# A nanobody against the acyl carrier protein of Burkholderia pseudomallei

Target acyl carrier protein: SASPAASPPQPGDAPAPARLHAYLRDKLSQVLKLPPERIETDASFASYGVDSIMAMALITALEKELGSLPKTLFFEHESIEELGEYLLERQGQERACHASNV

Starting nanobody: QVKLEESGGGLVQAGGSLRLSCAASERTSNIKLAAWFRQAPGAEREFVAVIEWAGGKAYYADSVKGRFTISRDNAKVTVYLQMNNLKREDTAVYFCAVDTESSPYDFYGTFDYWGQGTQVTVSS

Co-folded model of the target and the binder:
């Protein structure tokens, strides 16, 4: 891919949570068939009717872009805010592992 | 293609207030994030505030927290920055920026579209 995915995080850029929330809101919107404005980042996934079947569909959609994810993702992280914190921590670890290879 | 036009900058005494506006093009816009950045002479661009368009949740740099408020008007496709209790350190060119795509690819990346900037000068 020609995208700038290899760029390191920079202090002073917009907070990563905002971008990640927009991404997750879009994915939930697509799977749940709800407008993005109906999706609140601090509401539980259960409040939108996410059951185990729908959780697996969401995991499958996320894995297409984020790589392998725990099957328990939507049980361990109950909201976009909680899931976002996990994904940011995971991405930070991956960037740290690749820093010496740049 | 989104065009951004900032307005509302100017000269203000320390302790005063200004409200910046950034109007997006009238064409259908799928804005996901809107933000303000600033750049003082000889300094690097720095983040000021960002708002999640759909939910209205806002985030601020520590240096402006409690003094600045970002907001948006969906009908006018406009983002605002209310700046109160201005300090000399707030003197800078202020830029608005928007993203119209959601992507997992660069959670830390730059914005898709940028305005030309508007000068804010705070005198003592």
């Amino acid at each position: 891919s020609a995208s700038p995915a290899a760029s390191p995080p920079q202090p002073g850029d917009a907070p990563a949570p905002a971008r990640l929330h927009a991404y997750l809101r879009d994915k939930l919107s697509q799977v749940l068939k709800l407008p993005p404005e109906r999706i609140e980042t601090d509401a539980s996934f259960a409040s939108y009717g996410v059951d185990s079947i729908m959780a697996m569909a969401l995991i499958t959609a996320l894995e297409k872009e984020l790589g392998s994810l725990p099957k328990t993702l939507f049980f361990e992280h109950e909201s976009i805010e909680e899931l976002g914190e996990y994904l940011l921590e995971r991405q930070g670890q991956e960037r740290a592992c690749h820093a010496s290879n740049v | 293609q989104v065009k951004l036009e900032e307005s509302g900058g100017g000269l203000v005494q320390a302790g005063g207030s200004l409200r910046l506006s950034c109007a997006a093009s009238e064409r259908t816009s799928n804005i996901k994030l809107a933000a303000w950045f600033r750049q003082a002479p000889g300094a690097e661009r720095e983040f000021v505030a960002v708002i999640e368009w759909a939910g209205g949740k806002a985030y601020y740099a520590d240096s402006v927290k409690g003094r600045f408020t970002i907001s948006r008007d969906n009908a006018k496709v406009t983002v605002y920055l209310q700046m109160n209790n201005l300090k000399r350190e707030d003197t800078a060119v202020y830029f608005c920026a928007v993203d119209t795509e959601s992507s997992p690819y660069d959670f830390y990346g730059t914005f898709d579209y940028w305005g030309q900037g508007t000068q804010v000068t705070v005198s003592s």

The site covered the target helix bearing Arg19, Tyr23 and Asp26, the preceding loop and neighboring helices. The nanobody met it mainly through CDR2 and CDR3. Both chains are numbered sequentially, without an antibody scheme.

All structures and outcomes were computed, so effects on binding are plausible predictions rather than measurements. Each trial modified the best design so far, called the reference, and its replacements were carried forward only where stated.

## Trial 1: Val50Arg + Phe111Trp

Val50 in CDR2 rested on target Pro15, and Phe111 in CDR3 on target Ala14 and Arg19. The calculation disfavored the pair. No reliable complex emerged, though both larger side chains may have crowded this patch.

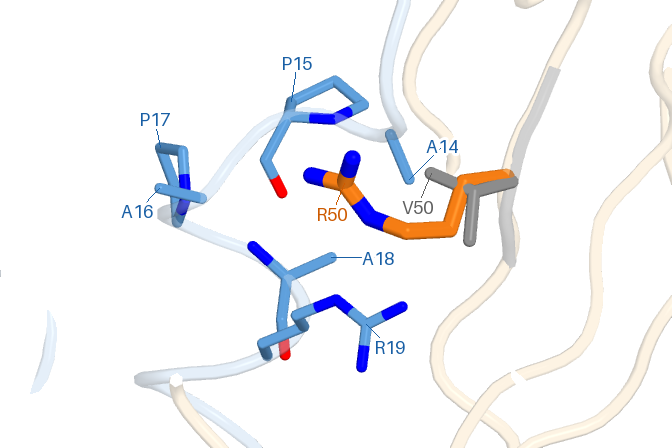
Val50Arg, overlaid on the reference pose near target Pro15 and Ala18, with the old side chain gray, the new orange and target residues blue. These views use one predicted model apiece and draw its polar contacts as dashes; only those that persist from model to model count as bonds in the text.

## Trial 2: Tyr105Pro + Tyr108Met

In CDR3, Tyr105 touched target Ser1, and Tyr108 target Pro9, Ala16 and Arg95. The score was essentially unchanged. Pro105 met target Tyr23 and made a backbone hydrogen bond with Gln91, perhaps offsetting the scant contact of Met108.

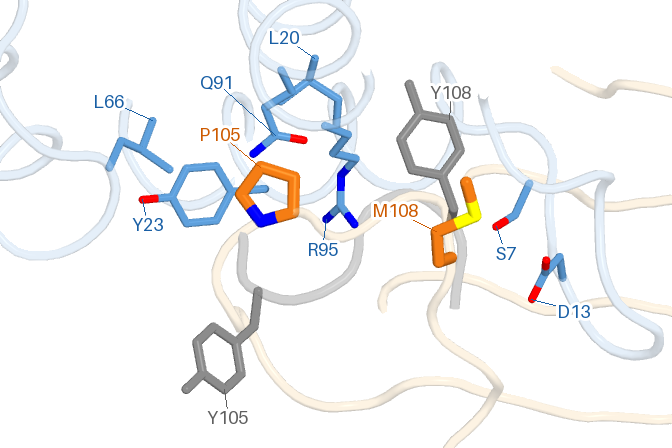
Tyr105Pro and Tyr108Met with target Tyr23, Gln91 and Arg95.

## Trial 3: Asp99Ser + Ser102Arg + Asp106Leu

In CDR3, Asp99 and Asp106 formed salt bridges with target Arg19 and Arg95, respectively, while Ser102 hydrogen-bonded to target Asp26. The variant was inferior by the score. It could not be placed confidently, possibly because two acids facing arginines were gone.

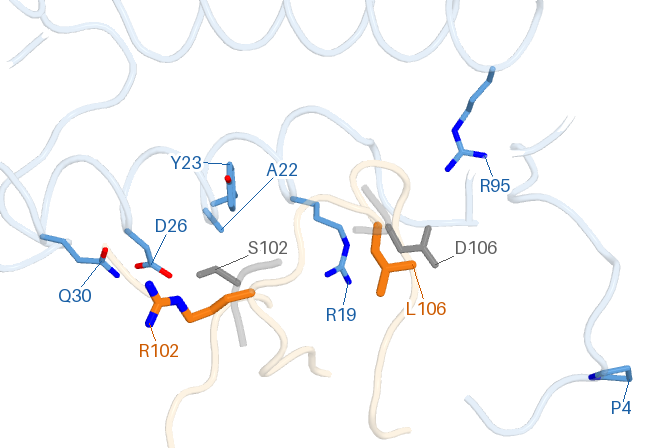
Asp106Leu and Ser102Arg with target Arg19, Asp26 and Arg95.

## Trial 4: Leu33Ile + Glu52Ser + Gly55Phe

Leu33 in CDR1 lay against target Ala18 and Arg19. In CDR2, Glu52 bonded to target His21 and Arg25, and Gly55 grazed that arginine. These replacements were disfavored by the calculation. The pose became uncertain, and losing the glutamate's polar bonds was one possible cause.

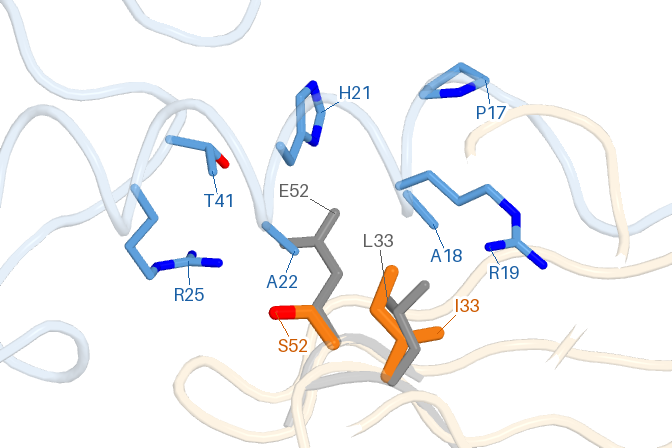
Glu52Ser and Leu33Ile, overlaid on the reference pose near target Ala18, His21 and Arg25.

## Trial 5: Tyr105Val + Asp106Asn + Thr110Ser

Tyr105 touched target Ser1, Asp106 paired with target Arg95, and Thr110 made a backbone hydrogen bond with target Arg19. The calculation showed no clear preference. Ser110 kept that bond and Val105 added one with target Gln91, which may have balanced the lost salt bridge.

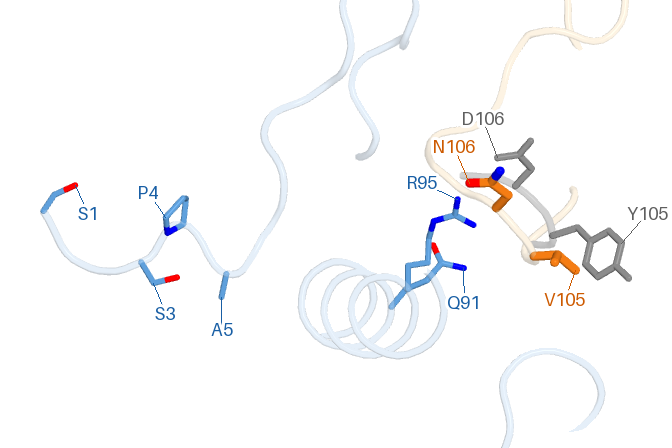
Tyr105Val and Asp106Asn with target Ser1, Gln91 and Arg95.

## Trial 6: Gly55Val + Ser103Arg

Gly55 in CDR2 and Ser103 in CDR3 only brushed target Arg25 and Tyr23, respectively. The calculation strongly favored this variant, which became the reference.

The pose shifted. Val55 lay against target Arg25, Pro36 and Glu37, while Arg103 met target Arg19 despite their like charges. Binder Phe107 also gained contact with that arginine, although binder Lys32 lost its salt bridge to target Asp26. Valine plausibly filled space that glycine had left empty, but neither replacement was tested alone.

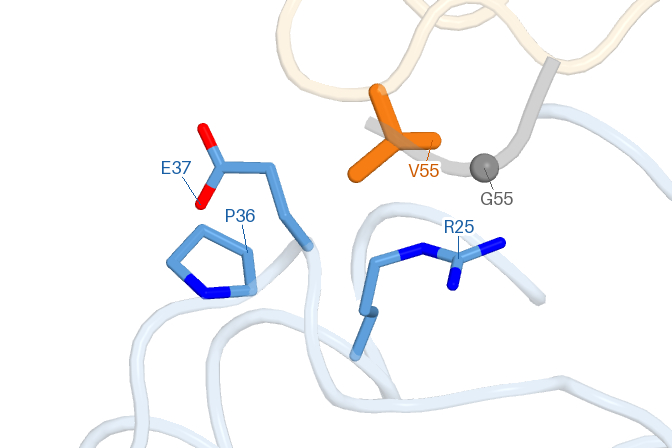
Gly55Val with target Arg25, Pro36 and Glu37.

## Trial 7: Leu33Val + Tyr105Val + Asp106Asn

Leu33 rested on target Ala18 and Arg19, Tyr105 now touched target Glu65, and Asp106 made little contact. Superior by the score, the variant became the reference.

Val33 kept both neighbors, Val105 reached target Glu65, Leu66 and Gln91, and Asn106 remained peripheral. Binder Lys32 regained its salt bridge. Asp106 had no ion pair to lose in this pose, which may explain the difference from trial 5, although the accompanying replacement also differed.

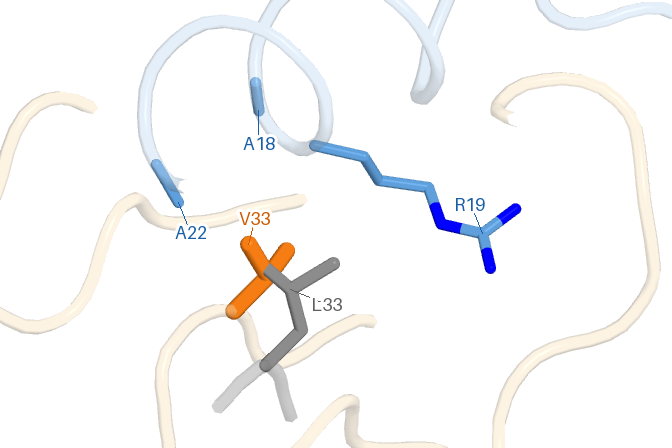
Leu33Val with target Ala18, Arg19 and Ala22.

## Trial 8: Ala54Ile + Phe111Val

Ala54 in CDR2 touched target Pro36 and Glu37, and Phe111 covered target Pro15 and Arg19. The result was far inferior by the score. Both new residues made only glancing contact. Valine was probably too short to replace the ring, and isoleucine may have fitted poorly.

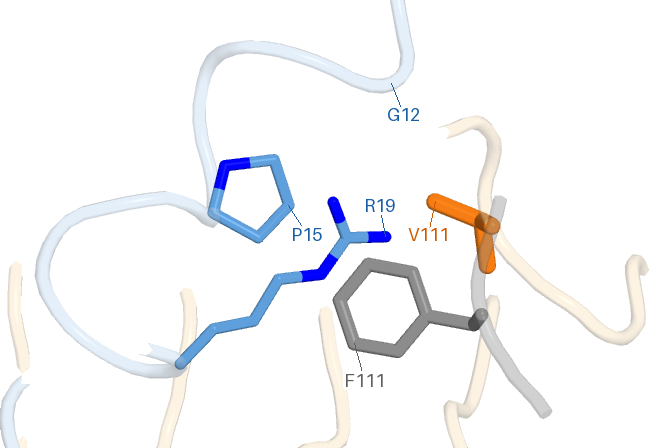
Phe111Val with target Gly12, Pro15 and Arg19.

## Trial 9: Arg103Ser + Val105Glu

Arg103 lay on target Tyr23, while Val105 engaged target Glu65, Leu66 and Gln91. The calculation favored the pair, and it was carried forward.

The restored Ser103 hardly touched the target, and Glu105 had no steady partner, so their own contacts did not explain the gain. The loop may have settled better, since binder Ser102 and Pro104 gained contact with target Tyr23 and Glu65, respectively.

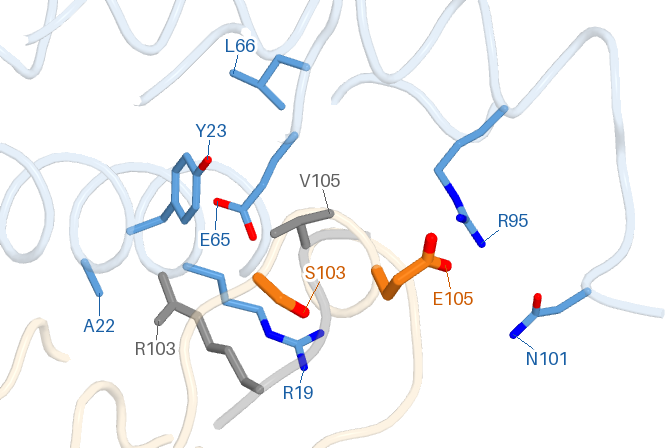
Val105Glu and Arg103Ser with target Tyr23, Glu65 and Leu66.

## Trial 10: Val55Pro + Asp99Glu + Gly109Asn

Val55 touched target Arg25, Glu37 and Glu40, while Asp99 and Gly109 held target Arg19. This set was strongly disfavored by the calculation. Both bonds to Arg19 survived, but Pro55 touched only Arg25, and binder Ser102 lost its hydrogen bond. Proline's rigidity or the added CDR3 bulk may have distorted the fit.

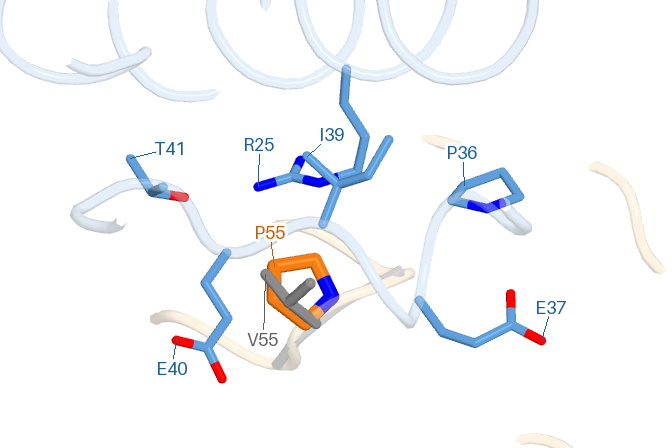
Val55Pro with target Arg25, Glu37 and Glu40.

## Trial 11: Ala54Val + Ser103Pro + Gly109Arg

Ala54 touched target Pro36, Ser103 grazed target Tyr23, and Gly109 made a backbone hydrogen bond with target Arg19. By the score, the variant was inferior. Val54 kept its contact, Pro103 had no steady one, and binder Lys32 lost its salt bridge. Arg109 retained the bond but brought positive charge beside Arg19, a plausible penalty.

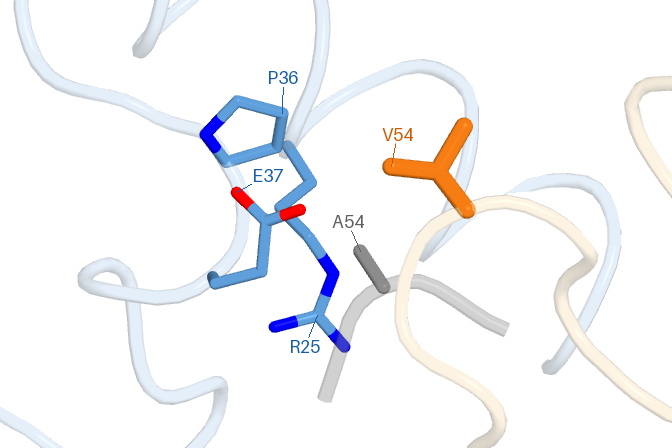
Ala54Val with target Arg25, Pro36 and Glu37.

## Trial 12: Ala54Asp + Ser103Ala + Phe107Ser

Ala54 and Ser103 sat as before, and Phe107 in CDR3 nestled against target Arg19, Leu20 and Tyr23. The calculation heavily disfavored the combination. Asp54 and Ala103 kept similar contacts, whereas Ser107 met target Ala16 and Gln91 instead. Lost aromatic packing was the likeliest cost, though it was not isolated.

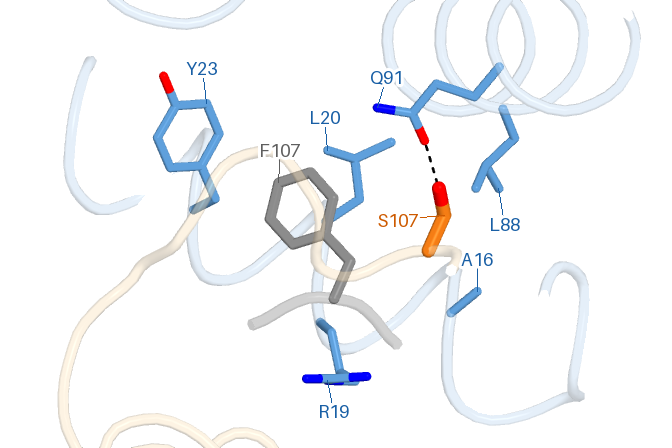
Phe107Ser with target Arg19, Leu20, Tyr23 and Gln91.

## Trial 13: Glu52Asp + Tyr108His + Phe111Leu

Glu52 bonded to target His21, Arg25 and Thr41. Tyr108 spanned target Asp13, Ala16, Gln91 and Arg95, and Phe111 covered target Pro15 and Arg19. The design proved inferior by the score. Of these partners, Asp52 kept only Arg25, His108 only Arg95 and Leu111 only Arg19, suggesting that the smaller side chains lacked reach.

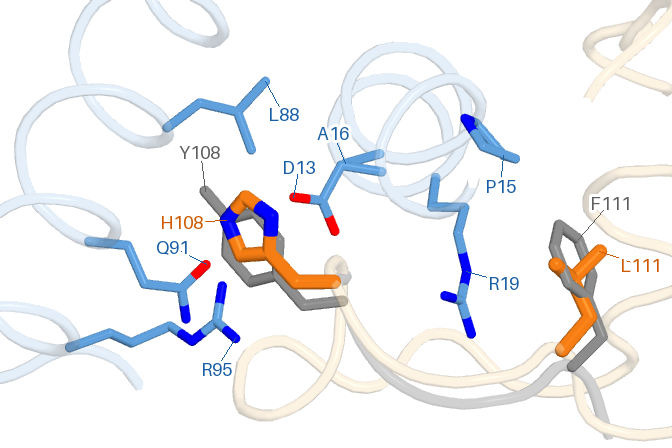
Tyr108His and Phe111Leu with target Pro15, Arg19 and Arg95.

## Trial 14: Ser102Arg + Phe107Leu

Ser102 touched target Tyr23 and hydrogen-bonded to Asp26, while Phe107 lay against target Arg19, Leu20 and Tyr23. The calculation strongly disfavored the pair. Leu107 kept those neighbors, but Arg102 lost the hydrogen bond and formed no salt bridge in its place. Arginine may have been too long, and leucine an imperfect substitute for a ring.

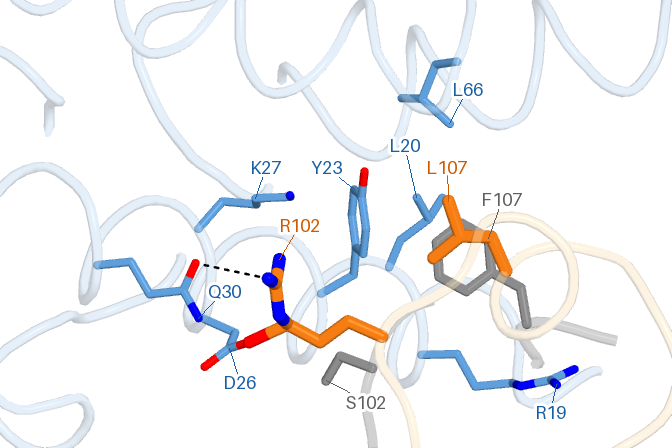
Phe107Leu and Ser102Arg with target Leu20, Tyr23 and Asp26.

## Trial 15: Pro104His + Tyr108Ser + Phe111Gln

Pro104 fitted against target Tyr23, Glu65 and Leu66, while Tyr108 and Phe111 covered the surface around target Ala16 and Pro15. The variant was far inferior by the score. None of the new residues made firm contact, suggesting that these polar side chains could not replace the rings' packing.

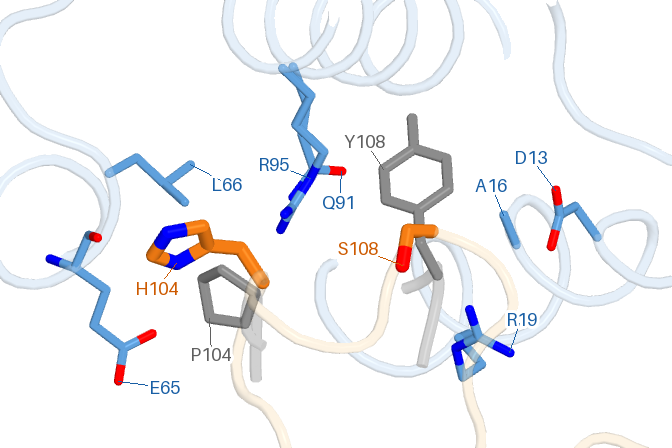
Tyr108Ser and Pro104His with target Ala16, Glu65, Leu66 and Arg95.

## Trial 16: Glu52Gln + Ser102Glu

Glu52 formed a salt bridge with target Arg25, and Ser102 a hydrogen bond with target Asp26. The replacements were sharply disfavored by the calculation. No dependable pose remained. Neutralizing one ion pair and placing an acid near Asp26 could both have contributed.

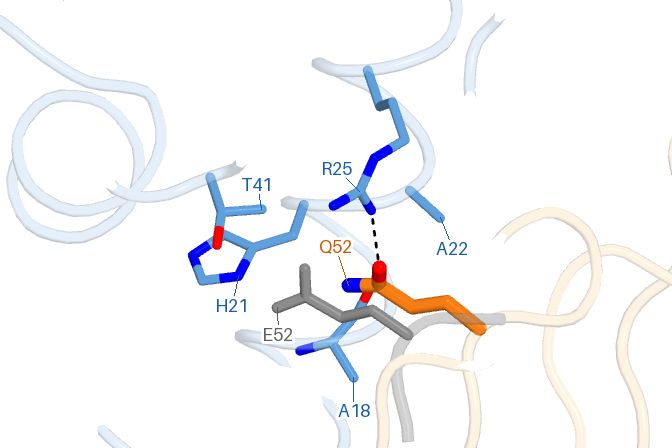
Glu52Gln with target His21, Arg25 and Thr41.

## Trial 17: Ser103Pro + Thr110Ile

Ser103 grazed target Tyr23, and Thr110 made a backbone hydrogen bond with target Arg19. This pair was inferior by the score. Pro103 gained packing against target Tyr23 and Glu65, but Ile110 lost the bond, which may have mattered more.

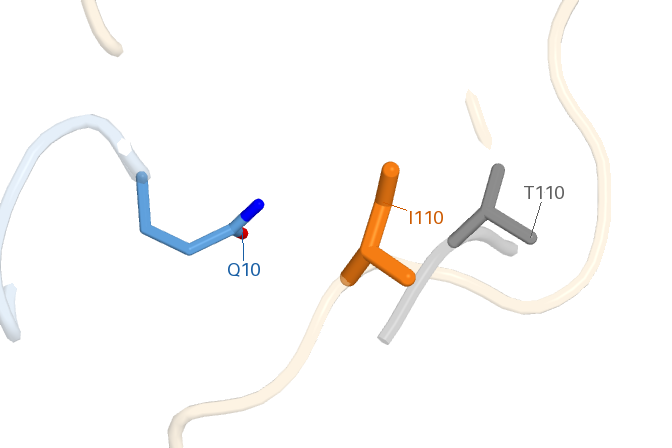
Thr110Ile with target Gln10.

## The final design and what the target wanted

The best design came from trial 9: QVKLEESGGGLVQAGGSLRLSCAASERTSNIKVAAWFRQAPGAEREFVAVIEWAVGKAYYADSVKGRFTISRDNAKVTVYLQMNNLKREDTAVYFCAVDTESSPENFYGTFDYWGQGTQVTVSS

It carried Leu33Val + Gly55Val + Tyr105Glu + Asp106Asn, was far superior to the start by the score, and had a confidently predicted interface.

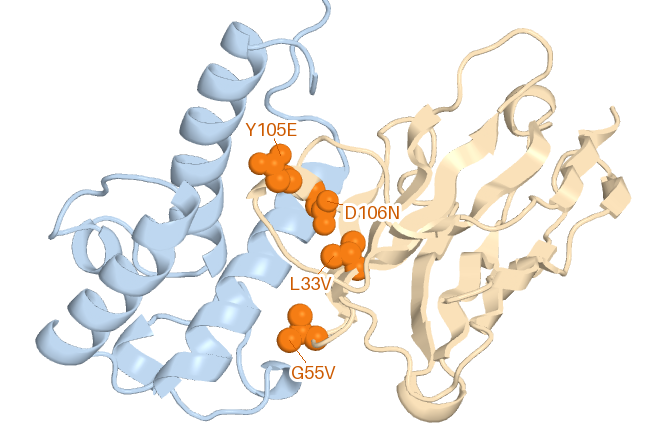
The final complex, with the target pale blue, the binder pale orange and side chains that differ from the start as orange spheres.

Because replacements came in groups, preferences at single positions remain inferences. The predictions favored a binder that surrounded target Arg19 with an acid at 99, backbone hydrogen bonds at 106, 109 and 110, and phenylalanines at 107 and 111. Binder Pro104 and Tyr108 extended this packing to neighboring helices.

They also favored matched polar partners: a glutamate at 52, long enough to reach target His21, Arg25 and Thr41, and Lys32 with a small Ser102 facing target Asp26. Compact nonpolar side chains suited binder positions 33, 54 and 55, while 105 needed no steady contact.

The predictions argued against variants that shrank the aromatic residues at 107 or 111, shortened or neutralized Glu52, enlarged positions 54 or 109, or put a long charged side chain at 102.